# Nanobody edits against an Alteromonas macleodii DjlA domain protein

The target is the co-chaperone DjlA N-terminal domain-containing protein of Alteromonas macleodii.

Target sequence: MLDNDEKQAFNEALLKLMLLIYRIDHKITLAEQDKFDEIKRRMDWQSTINIESYITHASGLVSQYVNEKRPLDLLKAIREDLNYDPKLAIGMAQAMMDIDQSRHEDEEEIMSYLTTKLTIAA

Starting nanobody, numbered sequentially along the chain: DVQLVESGGGLVQPGGSLRLSCAYSGSISSIFRIDWYRQAPGKERELVAGIDLFENLKADSTNYADSVKGRFTISRDSAKNTVYLQMNSLKPEDTAVYYCNARVVEDGEPYNYWGQGTQVTVSS

Predicted structure:
Amino acid sequence: MLDNDEKQAFNEALLKLMLLIYRIDHKITLAEQDKFDEIKRRMDWQSTINIESYITHASGLVSQYVNEKRPLDLLKAIREDLNYDPKLAIGMAQAMMDIDQSRHEDEEEIMSYLTTKLTIAA
Amino acid sequence: DVQLVESGGGLVQPGGSLRLSCAYSGSISSIFRIDWYRQAPGKERELVAGIDLFENLKADSTNYADSVKGRFTISRDSAKNTVYLQMNSLKPEDTAVYYCNARVVEDGEPYNYWGQGTQVTVSS
């Protein structure tokens, strides 16, 4: 009940983060699609906008940032929302990046931003 | 730092059951995943089962090696800071040292901590 707006803002930011990682190396795998399906089932989605419709909209936005070579600008835009649960944001980013056991240079930049710019509670 | 202590190993006959415990302590709020691995003599350490520890997602995400699916169940009790591996229908090939591993986010880097292991022996 409390924090519903912050929780939903985090949900949306997490999906954008996952989409960013998914698109940054321009490779699509079944394992990545399975991870999205898992998160859709597990996320406590609080918006009247259907989660599938949100993902479709966010995919377009994320692709624009990637095509313009501005992934850090997207990260800056969602950073405050990700701070609702930094452990989940960083842990999910790691899970996504570890799926094919190789890490693109841009993925390293994303992880470095998350681990240095999010506020991690002790 | 995170500390992990495994317990619950022992000698059991084929078809028997054991429950392993992995008690975690220290900077526990930084742990986002616990995995069980096992290593038989002369073999490489292999993943057995894993569970993530995210408070803001519904239901835990678990995964299992094909060789243990349907026989082993991983679960957690966050009030006790413990992850369990329930092992049913045990076979001689399950004989190994079982280790738990914690994945954490600590000081800007993901990091792994290992326990010392517990021996499981399945023999007539």

All structures and outcomes below are computed from predicted interfaces, and none is measured.

## 1. Candidate p.Asp52Ile

In the starting design, which is the current lead, CDR2 residue Asp52 forms a salt bridge with target Arg42 and lies near the like-charged target Glu38. Replacing it with isoleucine gives a large predicted loss, and the edit is dropped. No reliable binding arrangement emerges. The salt bridge probably matters more than any relief from repulsion.

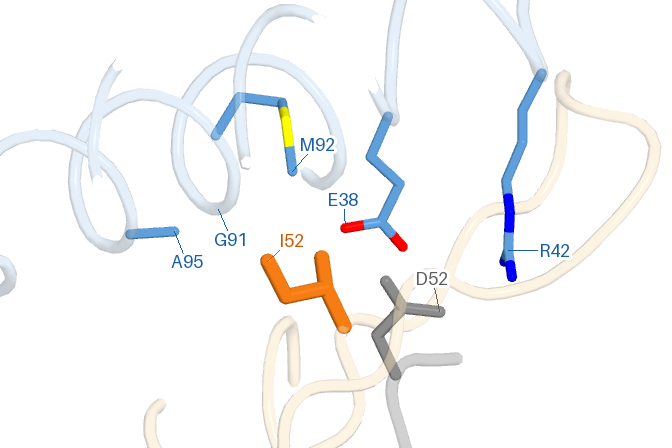
Binder edit p.Asp52Ile near target Glu38, Arg42 and Met92, with the old side chain gray, the new one orange and target residues blue. Each close-up shows one of several predicted models, with close polar atoms joined by dashes; the text goes by what most predictions agree on, which may be fewer bonds.

## 2. Candidate p.Phe54Gly

CDR2 residue Phe54 rests against Leu88, Gly91 and Met92 on a target helix. With glycine here, computed binding goes down sharply, so the lead stands. The model cannot place the nanobody with confidence. Target Gly91 has no side chain and leaves room for a ring, whose removal likely uncovers a hydrophobic patch.

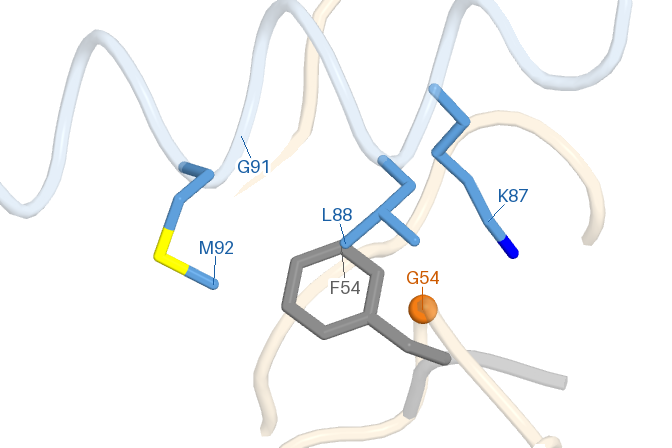
Binder edit p.Phe54Gly, superposed on the lead's pose, beside target Leu88, Gly91 and Met92.

## 3. Candidate p.Ser29Lys, p.Leu53Phe, p.Val105Ile

Ser29 in CDR1 hydrogen-bonds through its backbone to target Lys87 and also bonds to the backbone of target Ala122. Leu53 in CDR2 grazes target Lys87, while Val105 in CDR3 leans on target Ile90. The combination ranks better and becomes the current lead.

Lys29 keeps only the bond to target Lys87, Phe53 makes no lasting contact, and Ile105 touches target Lys87 and Ile90. Binder Phe54 also reaches target Lys87, and binder Pro110 leaves target Gln94. Added packing around that lysine may help, but this candidate cannot credit any single edit.

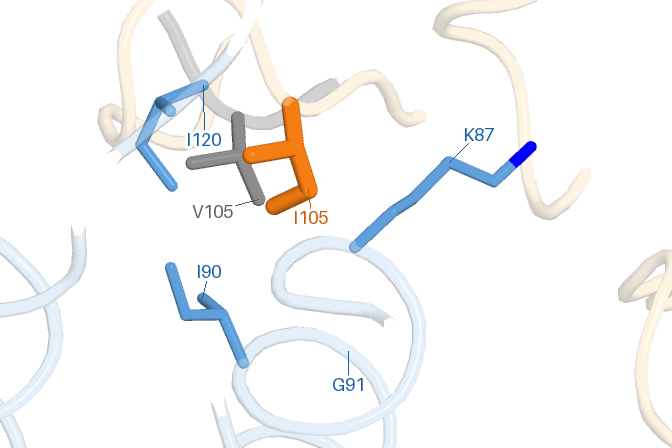
Binder edit p.Val105Ile beside target Lys87, Ile90 and Gly91.

## 4. Candidate p.Asp52Ile

Binder Asp52 still pairs with target Arg42, close to Glu38, in the new lead. Isoleucine scores far below it and is not kept. The placement is again uncertain, suggesting that the recent edits cannot compensate for the missing charge.

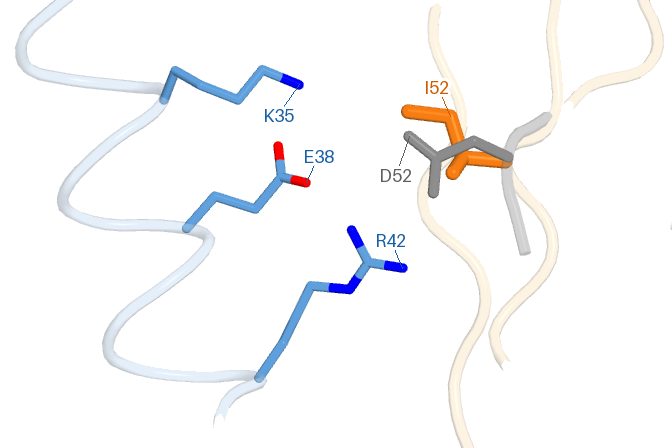
Binder edit p.Asp52Ile, overlaid on the lead's pose, with target Lys35, Glu38 and Arg42.

## 5. Candidate p.Asn56Val

Asn56 in CDR2 hydrogen-bonds to Asp85 in a target loop. Valine is strongly disfavored by the calculation, and asparagine stays. No dependable complex is predicted. A valine side chain cannot donate a hydrogen bond and would probably leave the target carboxylate facing a nonpolar group.

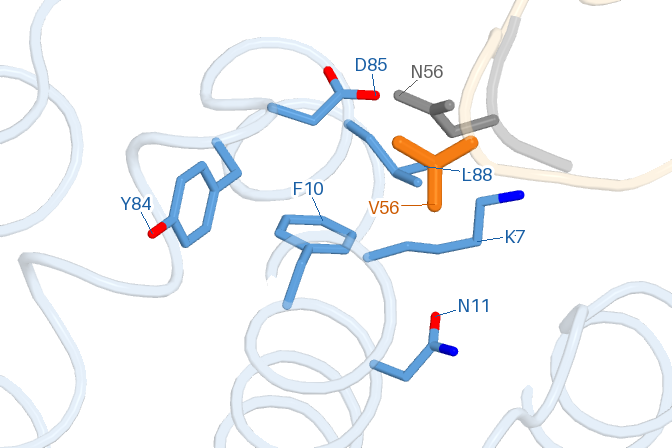
Binder edit p.Asn56Val near target Tyr84, Asp85 and Leu88.

## 6. Candidate p.Ile31Phe, p.Phe32Lys, p.Leu57Tyr

In CDR1, the Ile31 backbone bonds to target Lys87, and Phe32 lies against target Lys87 and Gly91. In CDR2, Leu57 contacts target Arg42 and Leu88. Together the edits rank far worse, and none is retained.

The nanobody binds differently in the model: Lys32 forms a salt bridge with target Glu109, while Phe31 and Tyr57 find no steady partner. Disrupted hydrophobic packing is a plausible cause, although the edits cannot be separated.

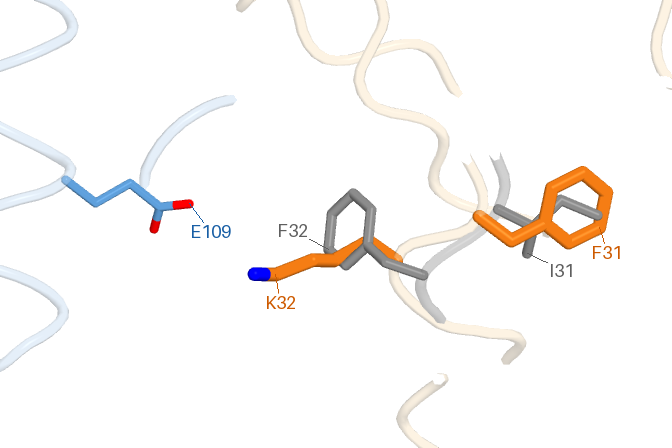
Binder edits p.Phe32Lys and p.Ile31Phe with target Glu109, the previous binder being superposed on the new pose.

## 7. Candidate p.Asp52Pro

Proline replaces the binder aspartate that bridges to target Arg42 beside Glu38. The result is a large predicted loss, leaving the lead unchanged. The binding geometry is unresolved. Like isoleucine, proline lacks the negative charge, and its ring may also strain CDR2.

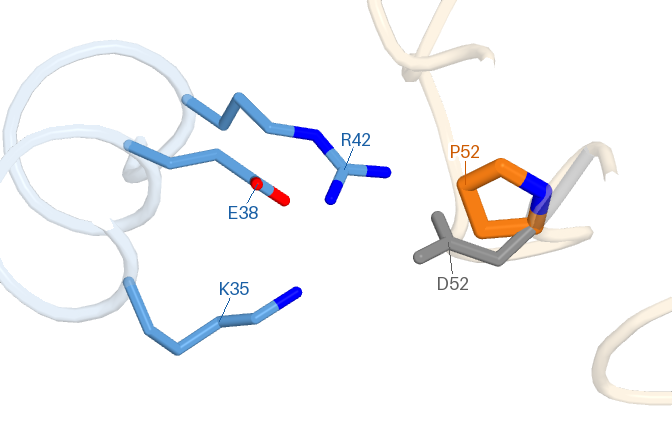
Binder edit p.Asp52Pro, placed on the lead's pose, near target Lys35, Glu38 and Arg42.

## 8. Candidate p.Asn56His

Histidine takes the place of binder Asn56, the hydrogen-bond partner of target Asp85. Computed binding goes down, and the edit is set aside.

His56 preserves the bond and presses against target Tyr84 and Asp85, but binder Glu55 loses its salt bridge to target Lys87. The retained bond may explain why histidine costs less than valine, while the bulkier ring may disturb its neighbor.

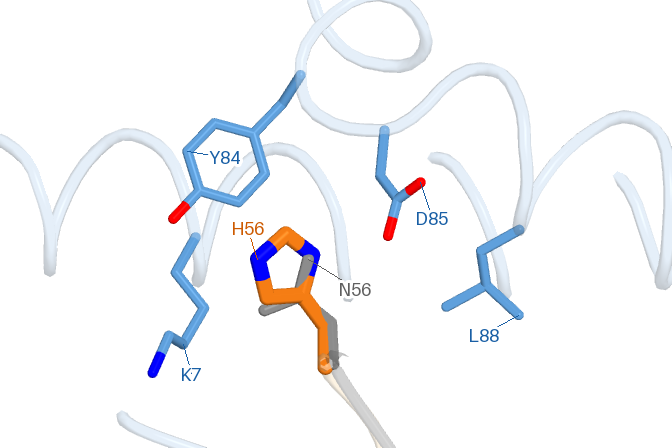
Binder edit p.Asn56His beside target Tyr84, Asp85 and Leu88.

## 9. Candidate p.Ile105Val

Binder Ile105, which touches target Lys87 and Ile90, reverts to valine. This scores above the current lead and replaces it.

Val105 touches the same residues, so the contacts do not explain the gain. The result suggests that the benefit in candidate 3 came from p.Ser29Lys, p.Leu53Phe or both.

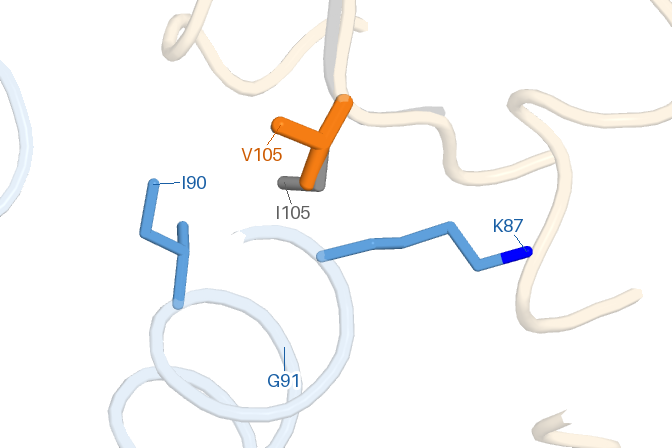
Binder edit p.Ile105Val next to target Lys87, Ile90 and Gly91.

## 10. Candidate p.Asp52Ile

With Val105 restored, isoleucine again replaces binder Asp52, which faces target Arg42 and Glu38. The candidate ranks far worse and is discarded. The model settles on no trustworthy orientation, consistent with a continuing need for the salt bridge.

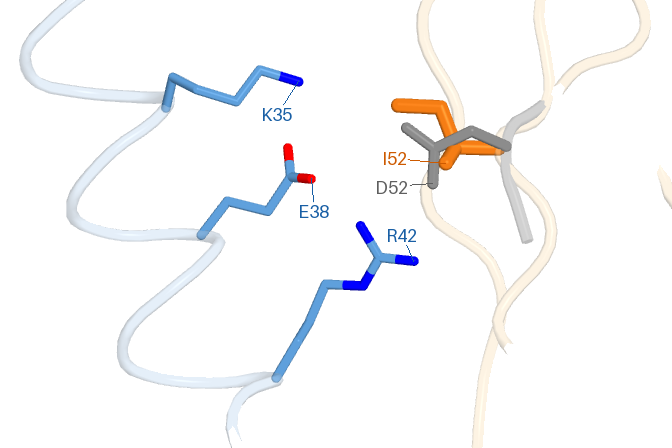
Binder edit p.Asp52Ile, mapped onto the lead's pose, alongside target Lys35, Glu38 and Arg42.

## 11. Candidate p.Ile31Val

Ile31 in CDR1 engages target Lys87 through a backbone hydrogen bond. Shortening the side chain to valine brings a predicted gain, and this becomes the current lead.

Val31 keeps the bond, while binder framework residue Ser61 stops packing against target Arg42. Neither observation explains the gain, though the smaller side chain might suit the shape of CDR1.

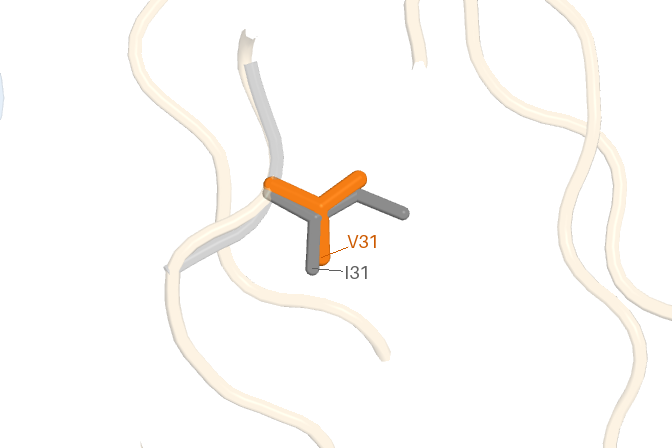
Binder edit p.Ile31Val, with no target residue near enough to be drawn.

## 12. Candidate p.Asn56Val

Binder Asn56, still bonded to target Asp85, is changed to valine in the updated lead. Computed binding goes down steeply, so the edit is not adopted. The complex is again poorly defined, probably because the target aspartate loses its polar partner.

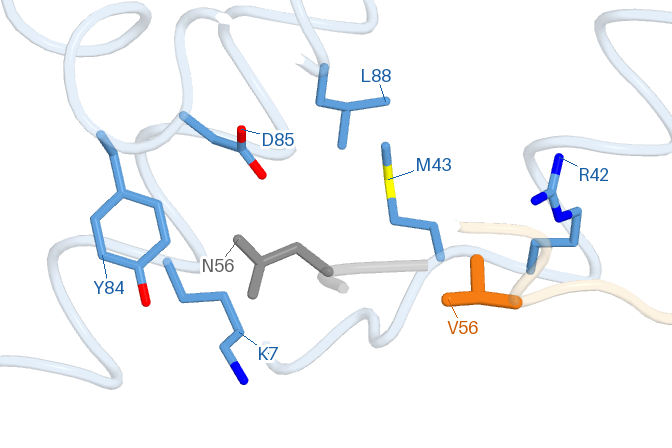
Binder edit p.Asn56Val, superposed on the lead's pose, near target Tyr84, Asp85 and Leu88.

## 13. Candidate p.Val31Ile, p.Phe54Gly, p.Tyr111Arg

The binder's Val31 backbone bonds to target Lys87, and its Phe54 covers target Lys87, Leu88 and Gly91. Tyr111 in CDR3 has no persistent target contact. The calculation strongly disfavors this set, and the lead holds.

No credible placement results. Removing Phe54 could suffice, as in candidate 2, so the effect of Arg111 remains unknown.

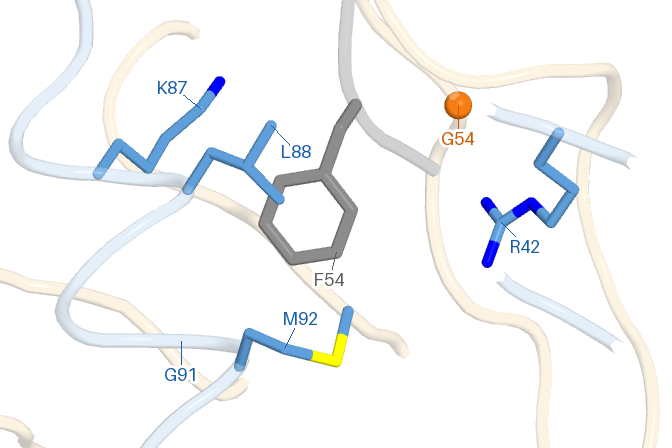
Binder edit p.Phe54Gly, overlaid on the lead's pose, with target Lys87, Leu88, Gly91 and Met92.

## 14. Candidate p.Lys29Ser, p.Val31Ile, p.Phe54Gly

Binder Lys29 and Val31, both backbone partners of target Lys87, revert to their starting residues, and Phe54 loses the ring that meets target Lys87, Leu88 and Gly91. The candidate scores far below the current lead and is not carried forward.

Its docking is uncertain. Ser29 and Ile31 both supported the starting interface, making the missing ring the likeliest main cause.

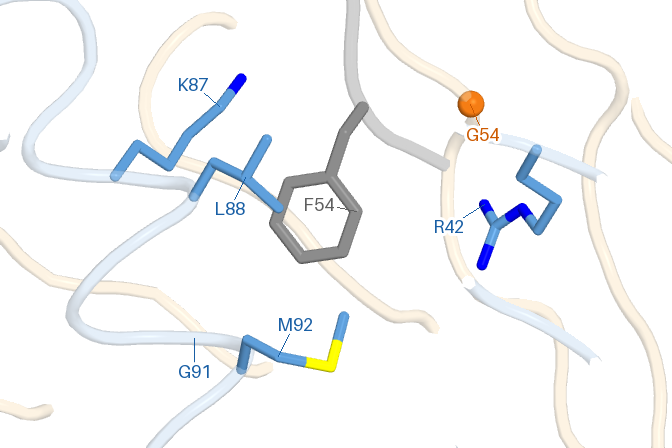
Binder edit p.Phe54Gly, placed on the lead's pose, facing target Arg42, Lys87, Leu88 and Gly91.

## 15. Candidate p.Leu57Ile

Leu57 in CDR2 spans target Arg42 and Leu88. Its isomer isoleucine produces a large predicted loss, and leucine remains.

Ile57 touches target Ile39 and Arg42 but no longer Leu88. Binder Asp52 gains a salt bridge to target Lys35, and binder Phe54 gains contact with target Met92, yet these do not compensate. Shape appears decisive: branching nearer the backbone may prevent the fit that leucine achieves.

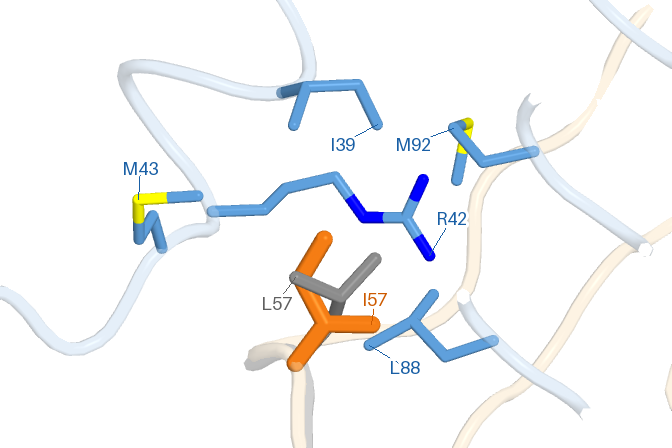
Binder edit p.Leu57Ile among target Ile39, Arg42, Met43 and Leu88.

## 16. Candidate p.Pro110Gly

Pro110 in CDR3 sits against target Ile90 and Thr115. Glycine ranks worse and is not retained. Gly110 only brushes target Gln94, so the loss probably reflects reduced packing and perhaps a more flexible loop.

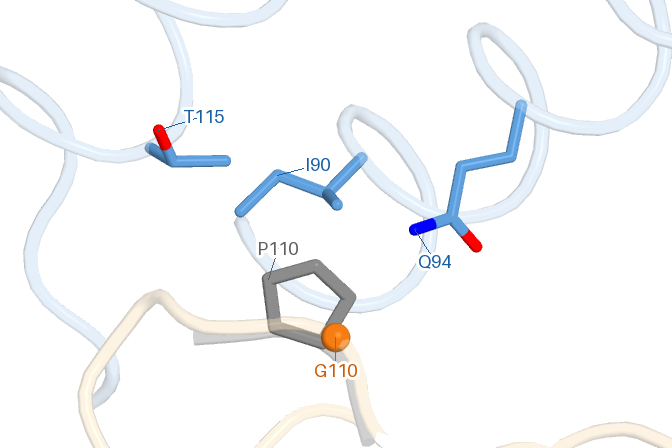
Binder edit p.Pro110Gly near target Ile90, Gln94 and Thr115.

## 17. Candidate p.Phe54Gly

Binder Phe54, lying over target Lys87, Leu88 and Gly91, is replaced on its own in the current lead. Computed binding goes down sharply, and phenylalanine is kept. The model again finds no convincing arrangement, which supports an anchoring role for the ring.

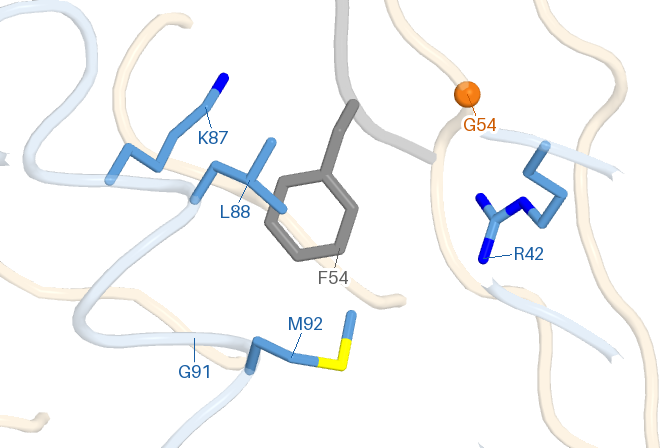
Binder edit p.Phe54Gly, mapped onto the lead's pose, beside target Lys87, Leu88, Gly91 and Met92.

## Final design and target preferences

Candidate 11 is the best design overall. It carries p.Ser29Lys, p.Ile31Val and p.Leu53Phe, ranks far better than the start, and has a confidently predicted interface.

Final sequence: DVQLVESGGGLVQPGGSLRLSCAYSGSIKSVFRIDWYRQAPGKERELVAGIDFFENLKADSTNYADSVKGRFTISRDSAKNTVYLQMNSLKPEDTAVYYCNARVVEDGEPYNYWGQGTQVTVSS

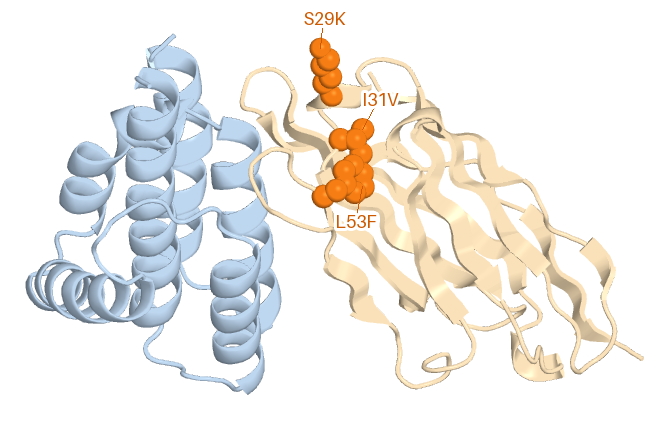
The whole final complex, with the target pale blue, the binder pale orange and side chains that differ from the start as orange spheres.

The predictions favor an interface centered on CDR2. They prefer an acidic side chain at binder position 52 for target Arg42, despite nearby Glu38, and an aromatic ring at 54 over target Lys87, Leu88 and Gly91. Position 56 suits a compact hydrogen-bond donor for target Asp85, and 57 suits leucine between target Arg42 and Leu88.

Around this core, the calculation favors valine over isoleucine at binder positions 31 and 105, and proline over glycine at 110. Lys29 and Phe53 are favored as a pair, with their separate contributions unresolved. The modelled interface also keeps binder Phe32 against target Lys87 and Gly91. Never edited, the binder's Lys58 and Ala59 backbones bond to target Arg42, its Ser61 to target Glu38, and its Arg103 pairs with target Asp98.

The predictions argue against removing the charge at binder position 52, stripping the ring from 54, placing a nonpolar or bulkier residue at 56, or changing the branching at 57, even when an edit adds contacts.